User: The target is an archaeal ubiquitin-like domain-containing protein: METDIEVVNARDGTSLRVDMSDDCTVDSVRKIVEEYWGERAGTYLLRNGTDIISDDTPLVGGETYYVVPMPSVSR

The starting antibody Fv, with heavy (HC) and light (LC) chains each numbered sequentially, is: VH: EVKLEESGGGLVQPGGSMKLSCATSGFTDDDYAMDWVRQSPEKGLEWVAEIEKEEYFYATYYAESVKGRFTISRDDSKRRVYLQMNTLRAEDTGIYYCTGPDQEPGPPAYWGQGTLVTVSA VL: DVVMTQTPLSLPVSLGNQASISCRSSQSLPRRVQILNRHWYLQKPGQSPKLLIYKIDKRSSGVPDRFSGSGSGTDFTLKISRVEAEDLGVYFCSQGMKDPPTFGSGTKLEIK

Co-folded model of the target and the binder:
């Protein structure tokens, strides 16, 4: 049973392994994304498979979460 | 089966120009960025340039050491990637490899045999 | 930017013995985070580099299972359980995917 998650930058495939030994929330992942990739909340979506991850979603060990650029606000 | 074959290297004087070509086959043509990486005794393996796939509008990226002097391009209909090298310097001497990933996105997995570029008076 | 430091620079080994090569990245890590974009290449004399291991521990297609990778923190290691003559050459660690890759200086694996 894995206690880590994988966080993947969907553009370039850069992958992080994040230790969930402390209670890890989506907010914790967003801070890591900002610290490592410089991407602010609101500029991307988090996805697991086809599911968009909300800030209240519990993270699951062994799962992979994708950082996906926000769908265009363009016309 | 992915195959990459570089050509166009040779001897050139400082300040000169040279165009490298990479024949590509076996890739699906809408999924891969392509890169040039060079190797020299003094600097080892050094990334040079990348050109994105059509989905990313063939965006190009360059190492700071070659920016403004080198231009990467591709012609998907001819299955070729090119590197135009202008204002060549002695430190540009090396073996130039064309590279591509096994899975997109991924690290350089497929490498050609390389073509030698020698910049010498 | 990221410096990849390989050790040892030269590794003489007897055929059939184990070899171990280490690489350390200079990149600082956020707490509880490991960066998985770390890879190993082999370059045999007169040949281009060949990808062996990607994402720390995944073998590239066609790579024998005597090659294995592992990592902890900023360090990652390539092990060859039983060295064969075909394994000789220079091993490079690297980091990066589509971002510009950076490469270590190389470790020459040679017969003692």
């Amino acid at each position: 049973m894995e206690t880590d998650i994988e966080v993947v930058n969907a553009r370039d495939g850069t992958s992080l392994r994040v230790d969930m030994s402390d209670d890890c929330t989506v907010d914790s992942v967003r801070k890591i994304v900002e610290e490592y990739w410089g991407e602010r909340a609101g500029t991307y979506l988090l996805r697991n498979g086809t599911d968009i991850i909300s800030d209240d979603t519990p993270l699951v060990g062994g799962e992979t979460y994708y950082v996906v650029p926000m769908p265009s606000v363009s016309r | 089966e992915v195959k990459l074959e570089e050509s166009g290297g040779g001897l050139v004087q400082p300040g000169g120009s040279m165009k490298l070509s990479c024949a590509t086959s076996g890739f699906t043509d809408d999924d891969y960025a392509m890169d040039w990486v060079r190797q020299s005794p003094e600097k080892g393996l050094e990334w040079v340039a990348e050109i994105e796939k059509e989905e990313y509008f063939y965006a190009t990226y360059y190492a700071e050491s070659v920016k403004g002097r080198f231009t990467i391009s591709r012609d998907d209909s001819k299955r070729r990637v090119y590197l135009q090298m202008n204002t060549l310097r002695a430190e540009d001497t090396g073996i130039y490899y064309c590279t591509g990933p096994d899975q997109e996105p991924g690290p350089p997995a497929y490498w050609g045999q390389g073509t030698l570029v020698t910049v010498s008076a | 930017d990221v410096v990849m430091t390989q050790t040892p620079l030269s590794l003489p080994v007897s055929l059939g013995n184990q070899a171990s090569i280490s690489c350390r990245s200079s990149q600082s890590l956020p707490r509880r985070v490991q960066i998985l974009n770390r890879h190993w290449y082999l370059q045999k004399p007169g040949q281009s580099p060949k990808l062996l291991i990607y994402k720390i521990d995944k073998r590239s297609s066609g790579v024998p299972d005597r090659f294995s990778g592992s990592g902890s923190g900023t360090d990652f290691t390539l092990k060859i359980s039983r060295v064969e003559a075909e394994d000789l050459g220079v091993y490079f660690c690297s980091q990066g995917m589509k971002d510009p890759p950076t490469f270590g200086s190389g470790t020459k694996l040679e017969i003692k």

Reply: All structures and binding effects here are computed by a model, not measured.

User: What does HC Tyr56Trp with LC Arg32Glu/Leu36Tyr do?

Reply: Predicted affinity decreases sharply. In the starting design, LC Arg32 and Leu36 make backbone hydrogen bonds with target Asp19 and Ser15, while HC Tyr56 grazes target Arg11. Glutamate might repel that aspartate, or tyrosine crowd the strand, but no reliable pose emerges to tell.

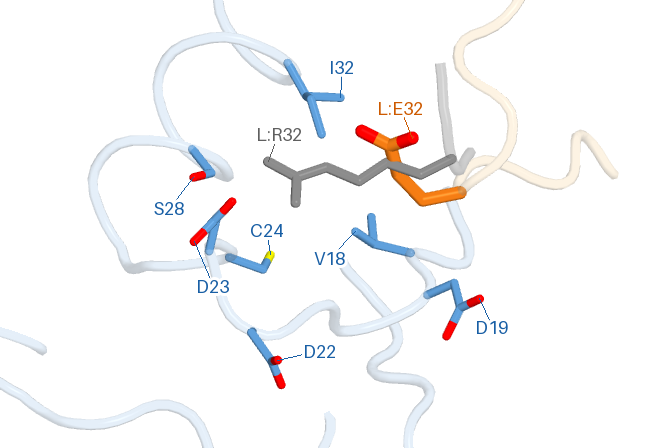
LC Arg32Glu near target Val18, Asp19 and Asp22, with old side chains gray, new ones orange and the target blue. Each close-up shows one of several predicted models, with close polar atoms joined by dashes; the text follows the consensus of the predictions, so the two can differ.

User: And HC Pro105Ser with LC Val33Met/Asn37Ser?

Reply: This variant scores below the baseline. HC Pro105 rests on target Asp12 and Gly13, LC Val33 on target Leu16 and Ile32, and LC Asn37 hydrogen-bonds to target Thr14 and Ser15. Resizing these side chains may spoil the fit, though the new pose is uncertain.

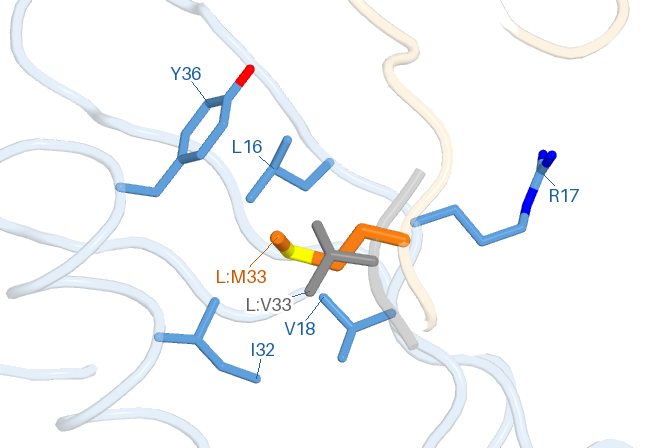
LC Val33Met beside target Leu16, Ile32 and Tyr36.

User: What about HC Pro105Val with LC Gln34Leu/Leu36Ile?

Reply: It scores far below the baseline and has no dependable pose. LC Gln34 loses the amide that could hydrogen-bond to target Arg17. Isoleucine branches nearer the backbone than LC Leu36, possibly disturbing its packing on target Glu6 and Ser15 through Arg17. The HC edit could also contribute.

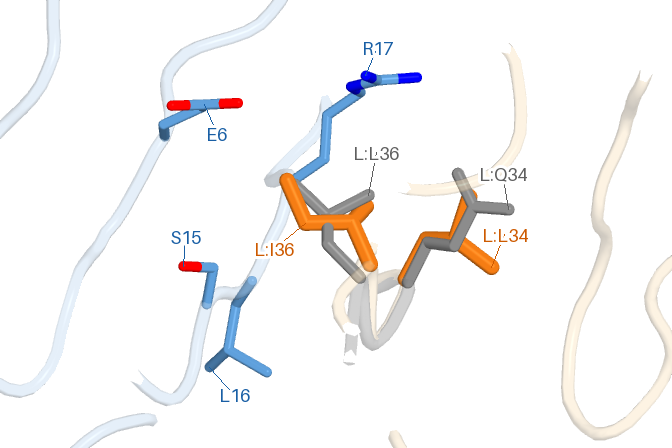
LC Gln34Leu/Leu36Ile by target Glu6, Ser15, Leu16 and Arg17.

User: How does HC Gln103Arg with LC Pro30Arg/Asn37Asp fare?

Reply: Predicted affinity increases, making this the baseline. Where proline only packed against the target helix, LC Arg30 in CDR-L1 forms a salt bridge with target Glu35 and a backbone hydrogen bond to Tyr36. LC Asp37 keeps its bond to the target Ser15 backbone but loses the one to Thr14, and HC Arg103 makes no lasting contact. The charge pair is a plausible, though not isolated, cause.

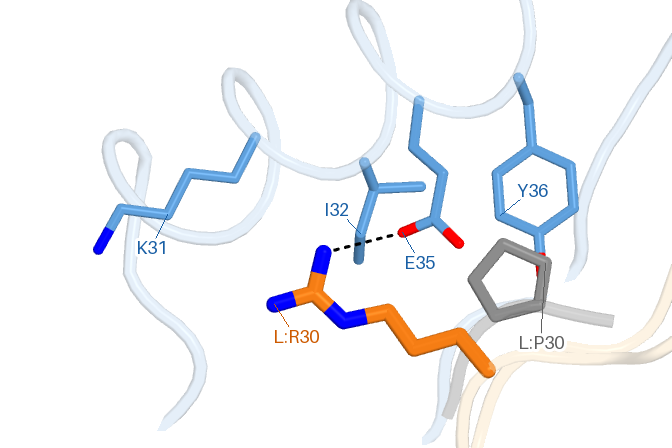
LC Pro30Arg beside target Ile32, Glu35 and Tyr36.

User: What happens with LC Arg30Phe/Lys55Asp?

Reply: The variant falls far below the baseline, without a trustworthy pose. Phenylalanine cannot form the salt bridge to target Glu35. LC Lys55 in CDR-L2 donates hydrogen bonds to target Gly13 and Ser15, which aspartate is unlikely to replace. Either loss could matter.

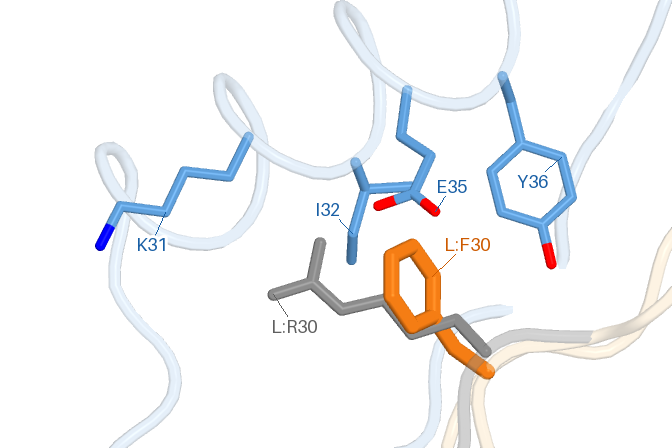
LC Arg30Phe near target Lys31, Glu35 and Tyr36.

User: And HC Phe57Tyr with LC Arg32Asn/Arg38Leu?

Reply: This scores above the baseline and replaces it. LC Asn32 preserves the backbone pairing with target Asp19, suggesting arginine is unnecessary there. HC Tyr57 now brushes target Pro71 and Arg75, and LC position 38 has no steady contact either way. LC Gln34 loses one bond to target Arg17, so the contacts don't clearly explain the gain.

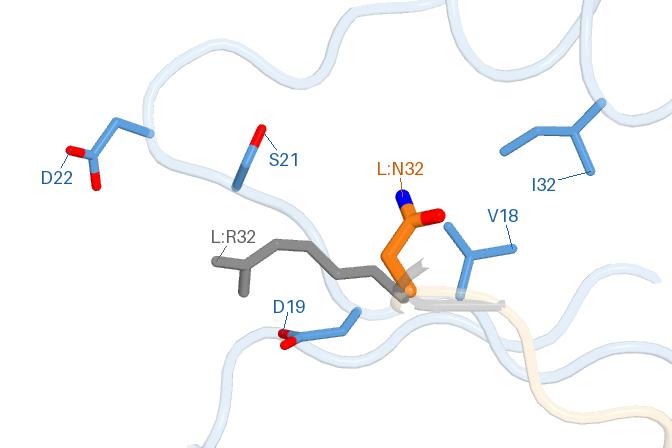
LC Arg32Asn near target Val18, Asp19 and Ser21.

User: What comes of LC Met97Leu/Asp99Tyr?

Reply: Predicted affinity increases, and both CDR-L3 edits are carried forward. LC Leu97 keeps methionine's packing on target Leu16, Tyr36 and Trp37 and adds Thr14. LC Tyr99 lightly touches target Arg11, where aspartate had no steady partner. Leucine may fit this hydrophobic patch better, though either edit could be responsible.

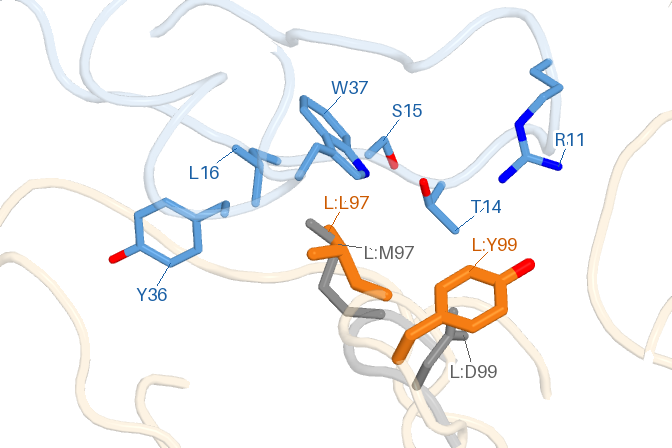
LC Met97Leu/Asp99Tyr with target Arg11, Leu16, Tyr36 and Trp37.

User: How about HC Glu52Val/Gly106Ala?

Reply: Predicted affinity decreases greatly. HC Val52 in CDR-H2 still packs on target Arg11 but cannot keep glutamate's salt bridge. In CDR-H3, HC Ala106 loses glycine's backbone hydrogen bond with target Asp12. Both changes weaken contact with the same target loop.

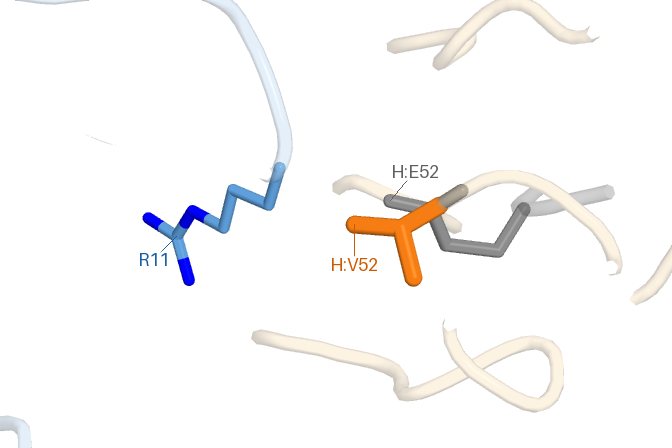
HC Glu52Val beside target Arg11.

User: And HC Glu52Ser/Pro105Arg?

Reply: It lands far below the baseline. HC Ser52 loses both the packing and the salt bridge with target Arg11. HC Arg105 only skims target Asp12 and Gly13, forming no charge pair in exchange for proline's packing. Loss of the glutamate is a shared suspect with the previous variant.

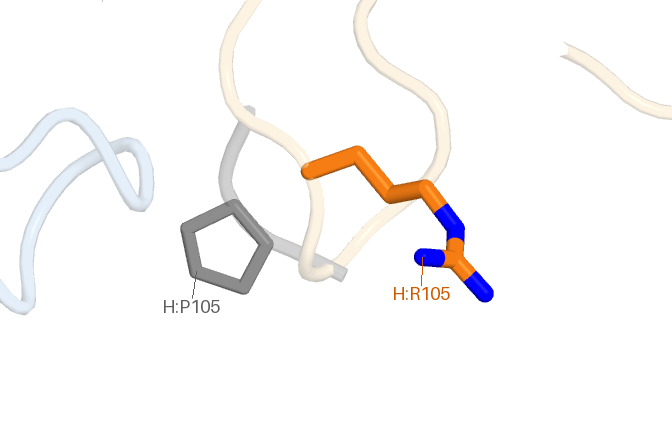
HC Pro105Arg, with the old binder laid onto the new pose and no target residue close enough to draw.

User: What does HC Pro101Phe/Gly106Ala with LC Lys98Gln give?

Reply: It scores about level with the baseline, which stays. HC Phe101 makes no steady contact, HC Ala106 again loses the bond to target Asp12, and LC Gln98 gives up lysine's hydrogen bond to the target Glu35 backbone and its packing on Tyr36. Since alanine is tolerated here, HC Glu52Val probably drove the earlier drop.

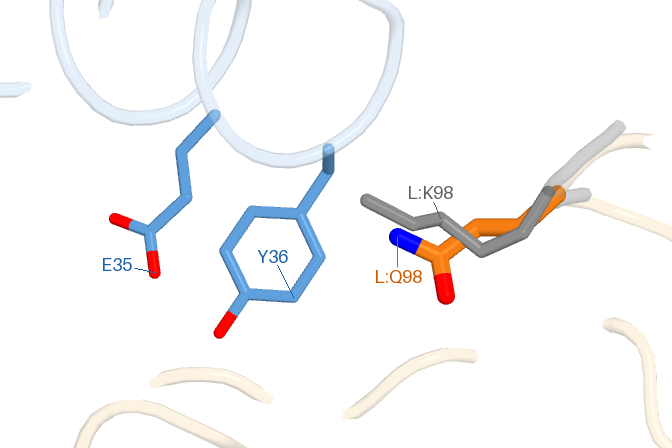
LC Lys98Gln near target Glu35 and Tyr36.

User: What about LC Leu36Val/Leu97Gln/Tyr99Arg?

Reply: Predicted affinity decreases steeply, and no pose is reliable. Valine shortens the side chain lying across the target strand, glutamine brings polarity to the target's Leu16, Tyr36 and Trp37 patch, and arginine may repel target Arg11. Their effects cannot be separated.

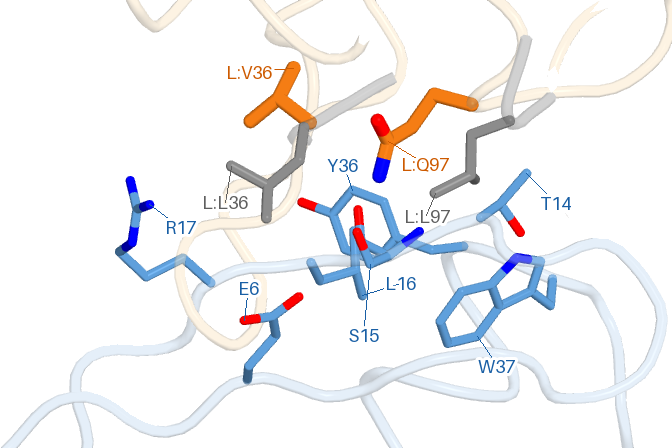
LC Leu36Val/Leu97Gln laid onto the earlier design's pose, near target Ser15, Leu16, Tyr36 and Trp37.

User: And HC Ala33Ile/Pro101Phe with LC Lys98Gln?

Reply: Predicted affinity is essentially unchanged, so the baseline holds. HC Ile33 gains packing on target Asp12 and HC Phe101 grazes it, while HC Pro105 and Gly106 lose their contacts there. LC Gln98 again loses the bond to target Glu35. Gains and losses may cancel, or simply matter little.

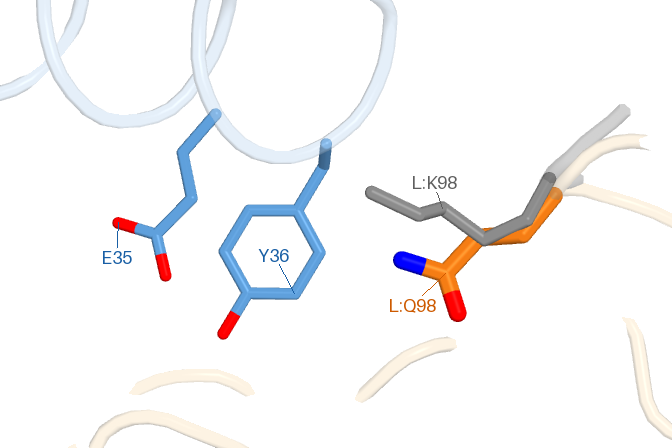
LC Lys98Gln beside target Glu35 and Tyr36.

User: How does LC Ile35Tyr/Asp37Glu do?

Reply: It scores far below the baseline. LC Ile35 packs on target Leu16 and Tyr36, whereas tyrosine finds no stable contact. LC Glu37 adds a hydrogen bond to target Ser15, but LC Leu36 loses its backbone pairing there, and LC Leu97 loses target Thr14 and Trp37. The larger side chains may unsettle the central packing.

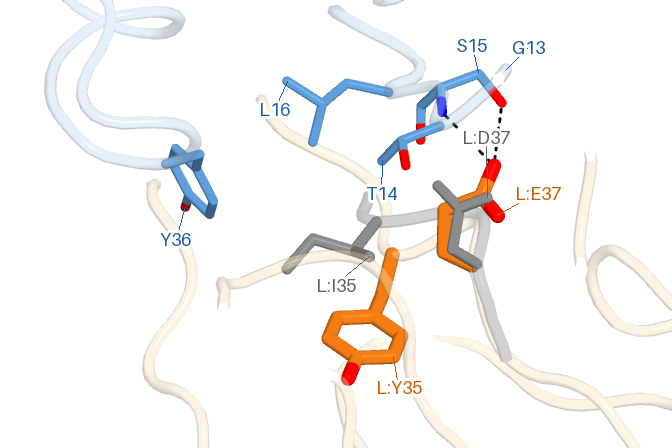
LC Ile35Tyr/Asp37Glu by target Thr14, Ser15, Leu16 and Tyr36.

User: What follows from HC Glu52Gly/Tyr56Phe with LC Arg30Pro?

Reply: A large decrease in predicted affinity. HC Gly52 loses target Arg11 and LC Pro30 loses target Glu35, removing two salt bridges, while LC Ile35 loses its packing. HC Phe56 spreads onto target Ala10 and Pro69, which apparently cannot compensate.

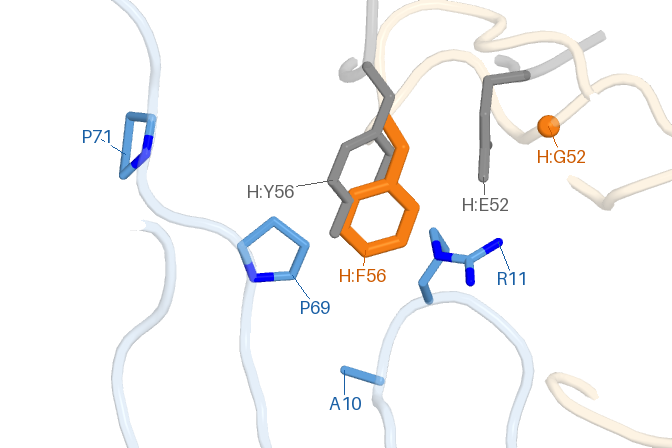
HC Glu52Gly/Tyr56Phe near target Ala10, Arg11 and Pro69.

User: And LC Leu29Arg/Leu97Asn/Tyr99Trp?

Reply: This one scores below the baseline. LC Asn97 only skims the patch that leucine packs against, LC Trp99 loses the light touch on target Arg11, and LC Arg29 grazes target Tyr36 as leucine did. Polarity at LC position 97 is the likeliest cause.

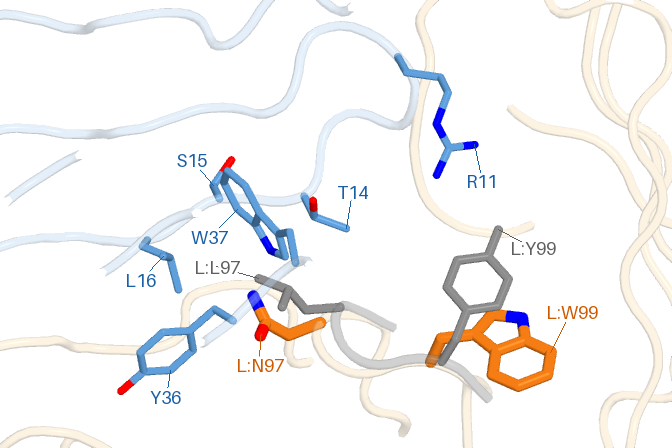
LC Leu97Asn/Tyr99Trp with target Arg11, Leu16, Tyr36 and Trp37.

User: What about HC Tyr57Ser with LC Gln34Gly?

Reply: Predicted affinity decreases sharply, leaving the pose unresolved. Serine removes the ring that, in the baseline, lies on target Pro71 and Ser72. Glycine may make LC position 34 too flexible to hold its backbone pairing with target Arg17.

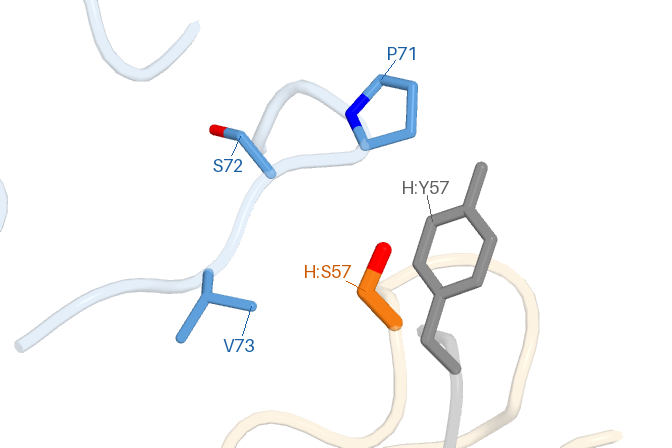
HC Tyr57Ser near target Pro71, Ser72 and Val73.

User: Which design is best overall?

Reply: The one carrying HC Phe57Tyr/Gln103Arg and LC Pro30Arg/Arg32Asn/Asn37Asp/Arg38Leu/Met97Leu/Asp99Tyr. It scores far above the start, with a confidently predicted interface: VH: EVKLEESGGGLVQPGGSMKLSCATSGFTDDDYAMDWVRQSPEKGLEWVAEIEKEEYYYATYYAESVKGRFTISRDDSKRRVYLQMNTLRAEDTGIYYCTGPDREPGPPAYWGQGTLVTVSA VL: DVVMTQTPLSLPVSLGNQASISCRSSQSLRRNVQILDLHWYLQKPGQSPKLLIYKIDKRSSGVPDRFSGSGSGTDFTLKISRVEAEDLGVYFCSQGLKYPPTFGSGTKLEIK

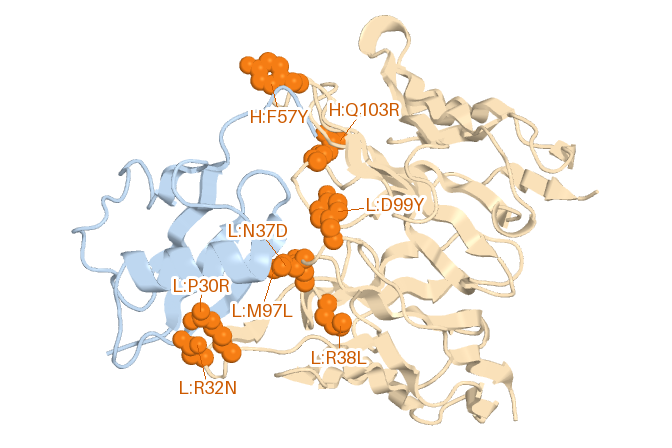
The final complex, target pale blue and binder pale orange, with side chains that differ from the start as orange spheres.

User: What does this target want from a binder?

Reply: The predictions favor a CDR-L1 that pairs backbone to backbone with the target strand, joining LC Asn32, Gln34 and Leu36 to target Asp19, Arg17 and Ser15. Beside it, aliphatic LC Val33, Ile35 and Leu97 cover target Leu16 and Tyr36, with LC Leu97 also reaching target Trp37.

They also favor complementary charges: LC Arg30 for target Glu35, and HC Glu50 and Glu52 for target Arg11. LC Asp37 and Lys55 hydrogen-bond to target Ser15, and HC Tyr57 offers a ring to target Pro71. HC positions 33, 101 and 106 and LC position 98 appear more tolerant.

Because edits came in groups, the warnings are inferences: avoid removing the salt bridges, making LC position 97 polar, enlarging LC Ile35, or replacing LC Gln34 or Leu36 along the paired strand.